Student: The starting design is a 93-residue minibinder against ADP-ribose pyrophosphatase.

The target sequence is: MKGPRVAVAAVAVKDGRIVLIKRKYPPNPGRWSLPGGHVELGERLEDAVLRELKEETGLTGRVVGFLRPVEYIEAEGGEVRYHFVILVYRVEVVGDAEPRAGGDAEEAVAVPLEKALGMDLTKTTREVLAGLLPQL

The starting binder is: GRREAYRRLVESYRQRPSLSGFGGDMDAIRRAFVRGDEEAMDEAVRLLARLDRRLEKLAASASPARRRDIEELRRAVRAAIAEAGRDRPSAYV

The predicted pose of the binder on its target:
Amino acid sequence: MKGPRVAVAAVAVKDGRIVLIKRKYPPNPGRWSLPGGHVELGERLEDAVLRELKEETGLTGRVVGFLRPVEYIEAEGGEVRYHFVILVYRVEVVGDAEPRAGGDAEEAVAVPLEKALGMDLTKTTREVLAGLLPQL
Amino acid sequence: GRREAYRRLVESYRQRPSLSGFGGDMDAIRRAFVRGDEEAMDEAVRLLARLDRRLEKLAASASPARRRDIEELRRAVRAAIAEAGRDRPSAYV
Repeated sequence: MKGPRVAVAAVAVKDGRIVLIKRKYPPNPGRWSLPGGHVELGERLEDAVLRELKEETGLTGRVVGFLRPVEYIEAEGGEVRYHFVILVYRVEVVGDAEPRAGGDAEEAVAVPLEKALGMDLTKTTREVLAGLLPQL
Repeated sequence: GRREAYRRLVESYRQRPSLSGFGGDMDAIRRAFVRGDEEAMDEAVRLLARLDRRLEKLAASASPARRRDIEELRRAVRAAIAEAGRDRPSAYV
């Protein structure tokens, strides 16, 4: 059964900087993305995003709001092959710890938005971060 | 696809008896690939990622020959992750 499938991602801010992770595994090894991942059965969305943030960066955060969905719909030969919904949350990083890569992340950093936009980002992460320019 | 990547992983492991201590990991991965549904593939990705981390840690103290074996197995593990995770939305964050 191919229904829409869900992931979460965090725009996690630490002292005015955006937290990014460098992906370790295919399909996008070496590219930078927002921390995030799948929602486990029975897990609430805000808990999932904070769990993924902690797993991938070691950082503790607080959800401060829902930012936007990102839809990924791919059709092949007139048939929908993928339909993904990525729910993006705004997260405030708590405490003074620096990001430290874990889980599926090879590296983790906190960088100003302008620097982030110059990095080799996944398509979804670029779309989200580009939308933040008017707001930061 | 998935079946091919899994078969290559199993073959890679079998060809490297110096790494025989990961039989439990391989059995858990096998059960997930046999089941094959979305939840099983989610589990397969987690198990494969754990195996990759264990292999990375082992490489830190390994002889050069064993290090080569580890990296070959890790290549097969990463290919299996790619195929098990290809249809997952988290891959597109």

How does it sit on the target?

Tutor: All the structures and outcomes here are computed predictions, untested by experiment. The binder's third and fourth helices meet a target loop: A49, D52, R78 and I81 gather around target Y25, A82 touches target P26, and E56 forms a salt bridge with target K24. Elsewhere, binder E38 pairs with target R5.

The binder's tail, D87 to V93, runs across the target's strands. Its P89 rests on target R5, V6, A7 and F84, its Y92 on target Y72 and F84, and its V93 on target L34 and I86.

Student: What does D52L/E56D do to the binder?

Tutor: Predicted binding is weaker, and the mutant cannot be placed reliably. Leucine cannot make D52's hydrogen bond to target Y25, and aspartate may be too short to reach target K24 as E56 does. Either swap could be responsible.

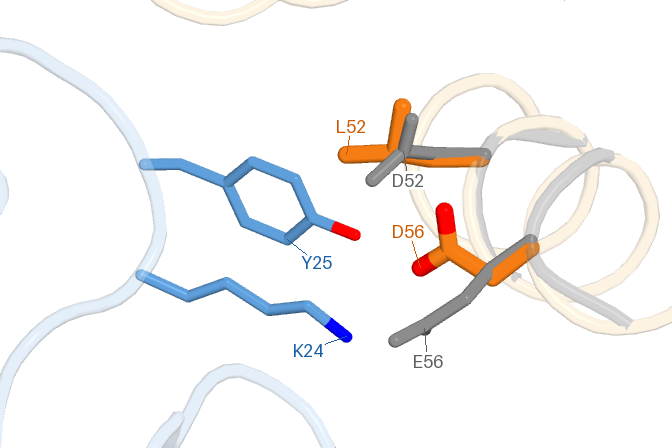
D52L/E56D laid onto the earlier pose, with old side chains gray, new ones orange, and target K24 and Y25 blue. In every panel, a dashed line is a polar contact in that particular model; the discussion ignores those that don't recur across predictions.

Student: How about E39F/D87E?

Tutor: Predicted binding is about the same, so neither swap is kept. Binder F39 gains contact with target H38 and E40. E87 keeps the backbone hydrogen bond to target R5 and trades contact with target Y82 for a salt bridge to that arginine. The pose shifts, bringing binder V45 against target Y25 but breaking binder D52's hydrogen bond, so gains and losses may cancel.

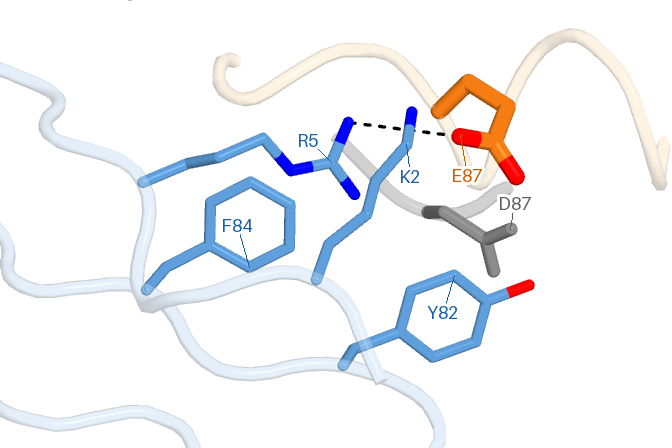
D87E with target R5, Y82 and F84.

Student: And P89Q?

Tutor: The calculation disfavors it and finds no dependable placement. Proline lays a compact ring against target V6, A7 and F84 while stiffening the tail. A flexible, polar glutamine probably suits that largely nonpolar patch less well.

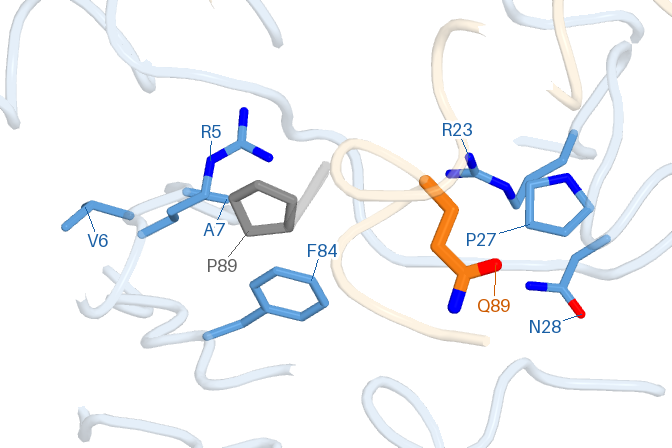
P89Q laid onto the earlier pose, with target R5, V6, A7 and F84.

Student: What happens with A91Q?

Tutor: The modelled interaction gets weaker, and the binder's position becomes uncertain. A91 sits against target P27, where there may be little room for a longer side chain.

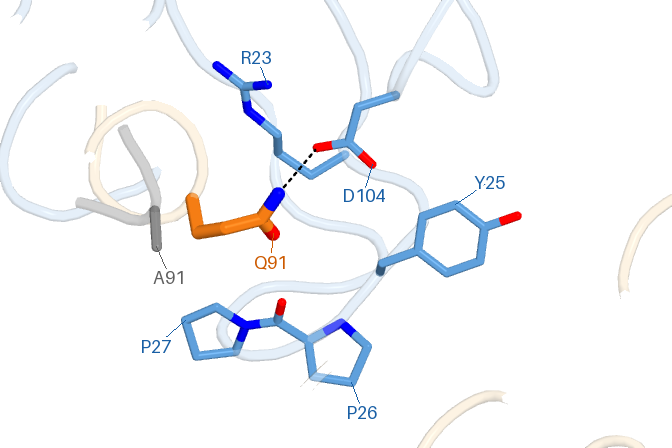
A91Q with target R23, P26 and P27.

Student: What about Y92E?

Tutor: It is predicted to be harmful, with no trustworthy pose. Y92 lies against target Y72 and F84, and its backbone hydrogen-bonds to target T124. Glutamate puts a charge where an aromatic ring meets other rings, presumably a poor exchange.

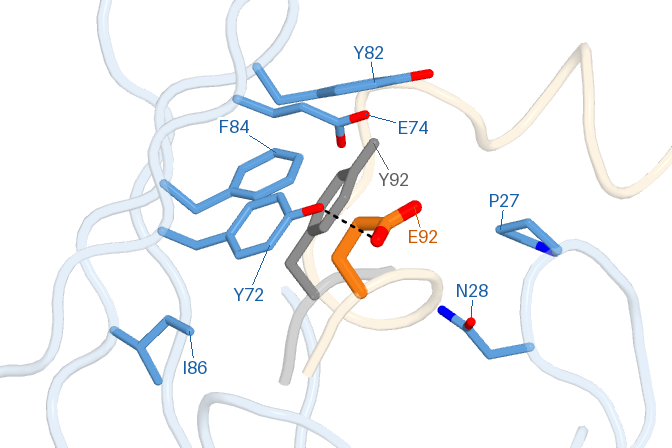
Y92E with target Y72, E74 and F84.

Student: How does P89F/V93F fare?

Tutor: Predicted binding is weaker, and the mutant finds no clear seat. Both original residues fit against nonpolar target side chains, so phenylalanine may be too bulky at either site or both.

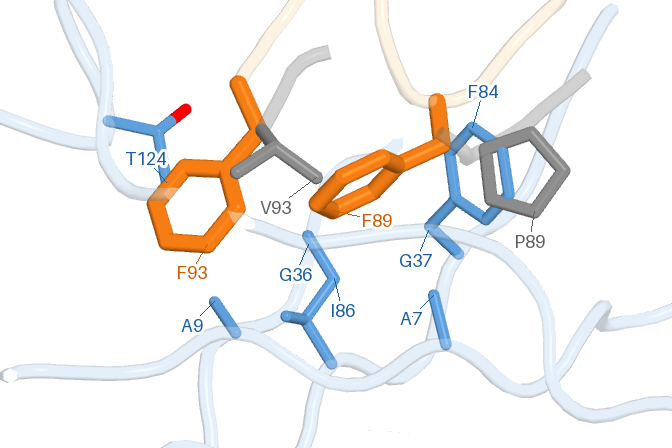
P89F/V93F with target A7, F84 and I86.

Student: And D87P/A91G?

Tutor: The pair is disfavored, and its contacts cannot be read with confidence. Proline lacks a backbone NH and restricts the chain, which could disturb D87's backbone hydrogen bond to target R5. Glycine removes the methyl group beside target P27. Their effects cannot be separated here.

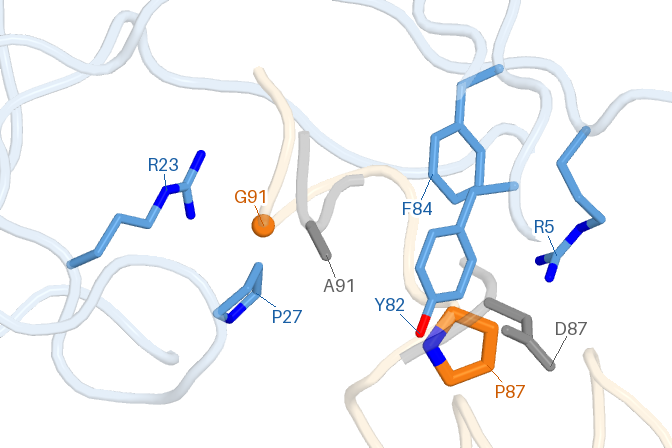
D87P/A91G with target R5, P27 and Y82.

Student: What does A49K/R88S do?

Tutor: Predicted binding is much stronger, and this becomes the best design so far. Binder K49 keeps alanine's contact with target Y25 and reaches target D104 to form a salt bridge. Lysine suits such a spot, with a nonpolar stem for the ring and a positive tip for the acid.

Binder S88 gives up arginine's hydrogen bond to target H38 and only grazes target R5 and F84. The salt bridge is a tempting explanation, but the swaps come together, and both carry forward.

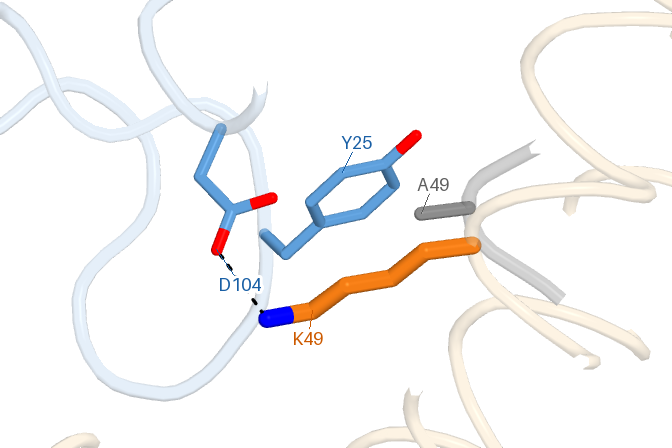
A49K with target Y25 and D104.

Student: On that background, what about Y92R/V93A?

Tutor: The modelled interaction gets far weaker, with no reliable pose. Arginine replaces the ring that meets target Y72 and F84, while alanine trims the side chain touching target I86. The tail probably loses much of its nonpolar grip.

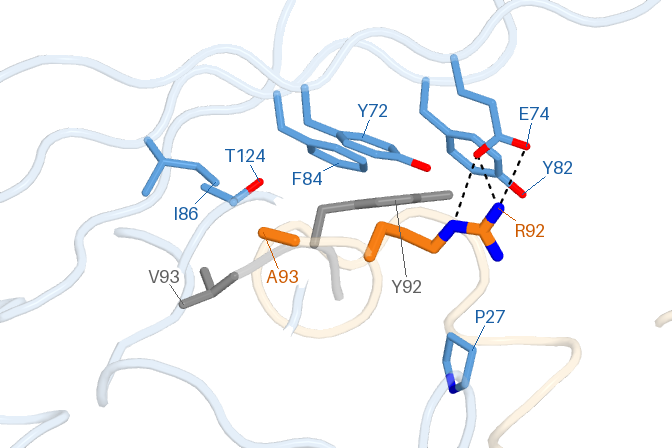
Y92R/V93A with target Y72, F84 and I86.

Student: And D42L?

Tutor: The swap is predicted to be harmful. In the best design so far, D42 on the third helix forms a salt bridge with target R5. Leucine makes no lasting contact with the target, so the lost charge pair is the likely cost.

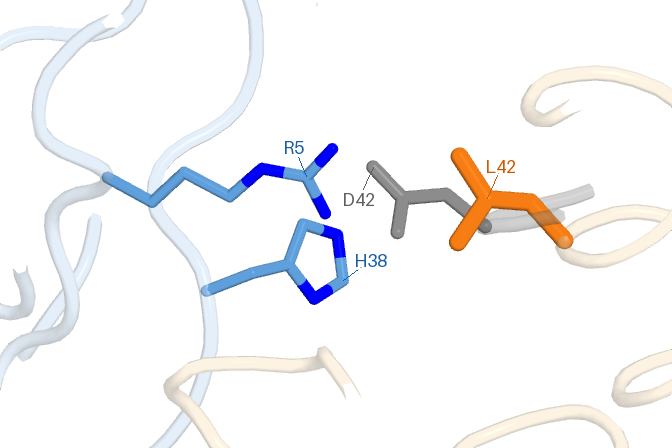
D42L with target R5 and H38.

Student: How does P89A/Y92W compare?

Tutor: It is strongly disfavored by the calculation. Yet A89 touches the same target residues as proline, and W92 keeps target F84 and the backbone bond to target T124, exchanging target Y72 for P27. The contacts hardly explain so large a drop. Lost proline stiffness or a poorer fit of the larger ring might contribute.

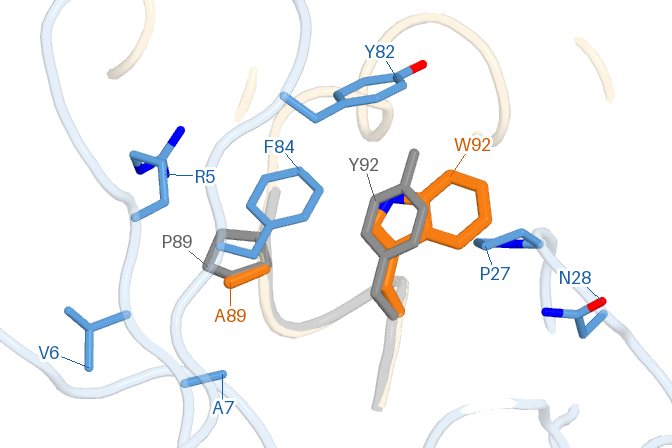
P89A/Y92W with target V6, A7, P27 and F84.

Student: What about P89F alone?

Tutor: Predicted binding is far weaker, and the binder has no convincing placement. This isolates the swap and suggests that the patch at target V6, A7 and F84 needs proline's size or backbone shape as well as a nonpolar surface.

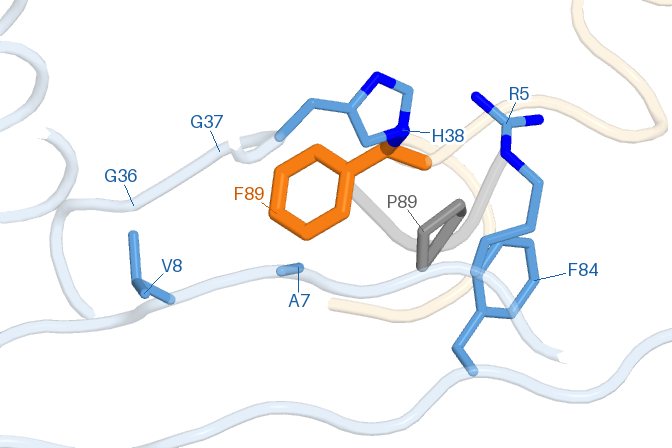
P89F with target R5, A7 and F84.

Student: What comes of E56D/R86F?

Tutor: The modelled interaction gets weaker. Binder F86 rests against target R81, removing a close approach of like charges, but the shorter D56 loses the salt bridge to target K24. Both mutants containing E56D are disfavored, which casts suspicion on it, though neither isolates it.

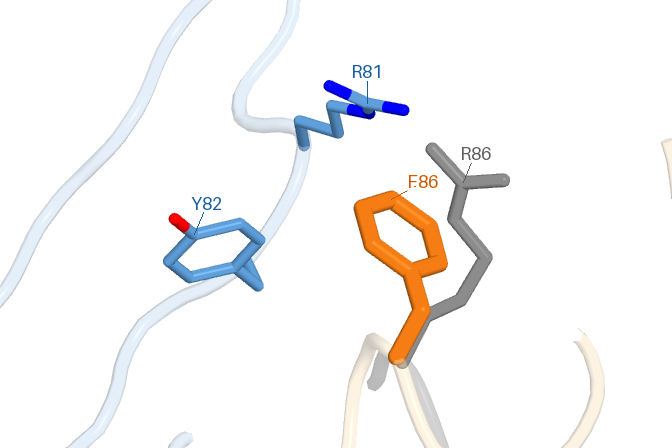
R86F with target R81 and Y82.

Student: And I81N?

Tutor: It is predicted to be very harmful. Isoleucine on the fourth helix presses against target Y25, whereas asparagine leaves that ring and only brushes target D104. New hydrogen bonds from the tail to target Y82 and R23 apparently cannot make up for the lost nonpolar contact.

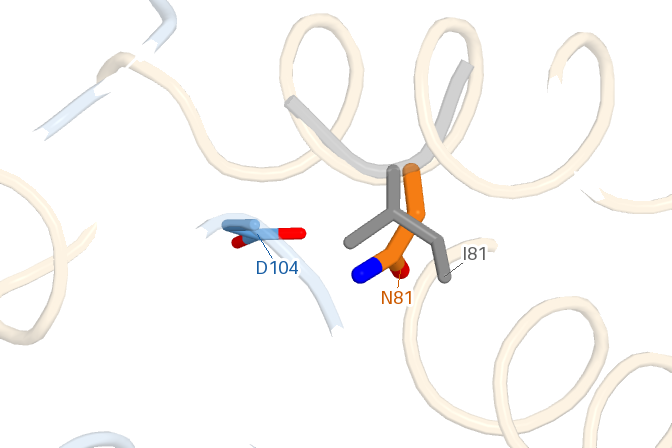
I81N with target D104, the old binder laid onto the new pose.

Student: What does E38F change?

Tutor: It is predicted to be harmless but brings no gain, so E38 stays. Phenylalanine gives up the salt bridge to target R5, yet still lies against that residue and adds target M1. The new contact may offset the lost charge pair.

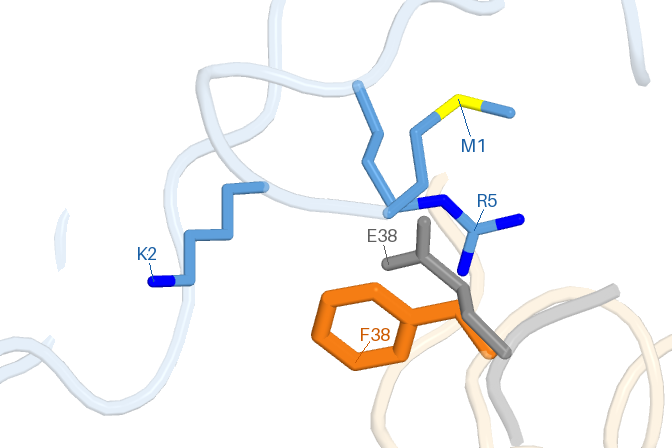
E38F with target M1, K2 and R5.

Student: How about S88R/P89F?

Tutor: The calculation strongly disfavors it and leaves the pose unresolved. Restoring the binder's original R88 does not rescue P89F, which alone causes a large predicted loss, probably by spoiling the fit against target A7 and F84.

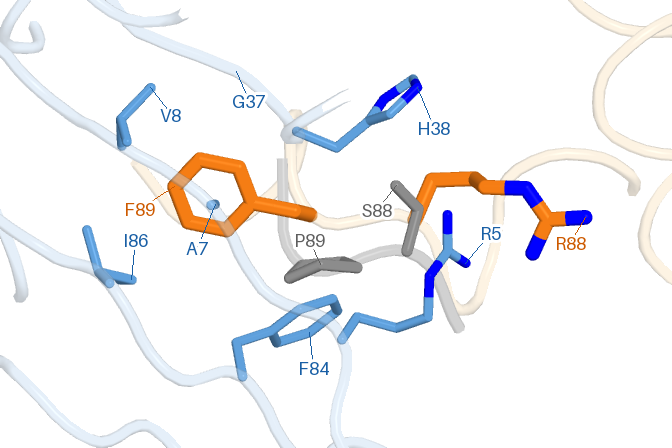
S88R/P89F with target A7, H38 and F84.

Student: And R78F?

Tutor: Predicted binding is stronger, making this the best design so far. Both side chains touch target Y25 and P26, so the partners are unchanged. A flat aromatic ring plausibly fits those tyrosine and proline rings better than a flexible, charged arginine does.

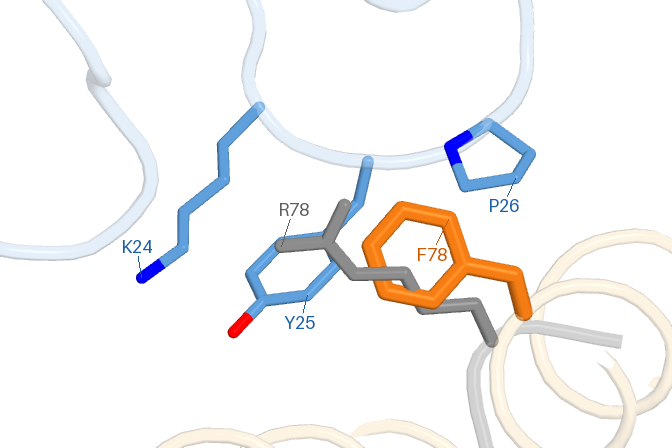
R78F with target K24, Y25 and P26.

Student: What happens with D87G?

Tutor: It is favored by the calculation and joins the best design so far. Glycine keeps the backbone hydrogen bond to target R5, while binder Y92 loses a contact with target Y82, so the contacts do not explain the gain. Perhaps glycine eases the turn from helix into tail.

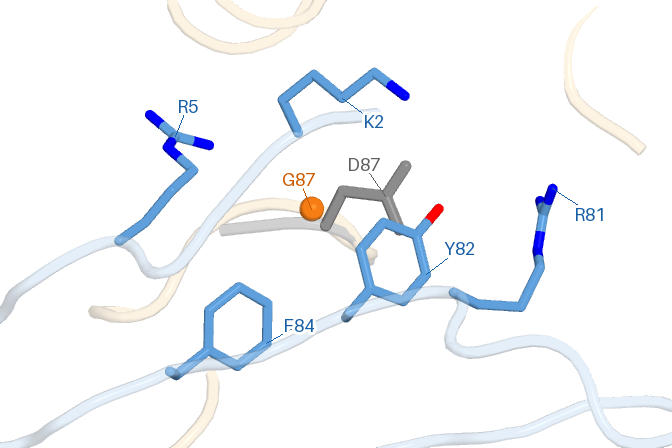
D87G with target R5, Y82 and F84.

Student: And V93G?

Tutor: The modelled interaction gets much weaker. Valine nestles against target L34 and I86, with a backbone hydrogen bond to target T122, and glycine holds none of these. The pose shifts, and binder P89, S90 and Y92 lose target V6, G37 and Y72 respectively. This suggests that the terminal valine anchors the whole tail.

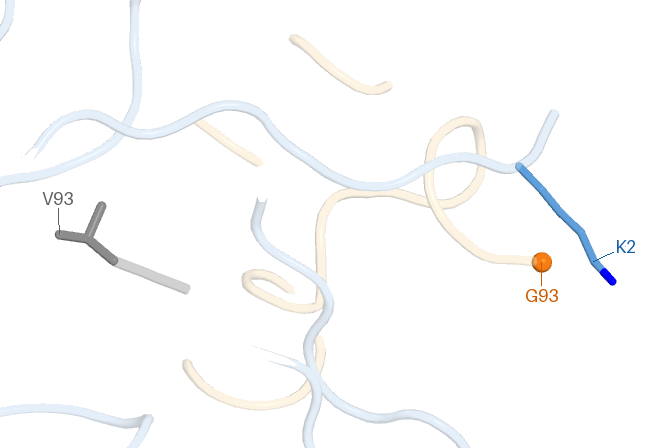
V93G with target K2, the old binder laid onto the new pose.

Student: Which design is best overall?

Tutor: The one carrying A49K/R78F/D87G/R88S. Its predicted binding is much stronger than the starting design's, and its interface is modelled with confidence.

Its sequence is: GRREAYRRLVESYRQRPSLSGFGGDMDAIRRAFVRGDEEAMDEAVRLLKRLDRRLEKLAASASPARRRDIEELRRAVFAAIAEAGRGSPSAYV

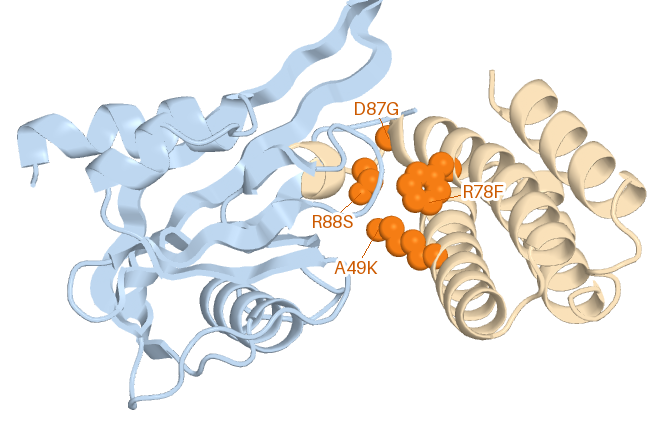
The whole final complex, with the target pale blue, the binder pale orange and the side chains that differ from the start as orange spheres.

Student: So what does this target want from a binder?

Tutor: The predictions favor a closely fitted tail: proline at 89 against target V6, A7 and F84, a small alanine at 91 by target P27, tyrosine at 92 against target Y72 and F84, and valine at 93 against target L34 and I86. Glycine is favored at binder 87, whose backbone is enough to bond with target R5.

On the helices, they favor nonpolar side chains around target Y25, with phenylalanine at 78 and isoleucine at 81, beside the hydrogen bond from binder D52. The favored design also matches charges, pairing binder D42, E56 and K49 with target R5, K24 and D104 respectively. The evidence for binder K49, S88, D52 and E56 comes only from paired swaps.

The calculation argues against bulky or polar replacements at binder 89 and 91, charge at 92, stripping the side chain from 93, a polar residue at 81, and giving up the acid at 42.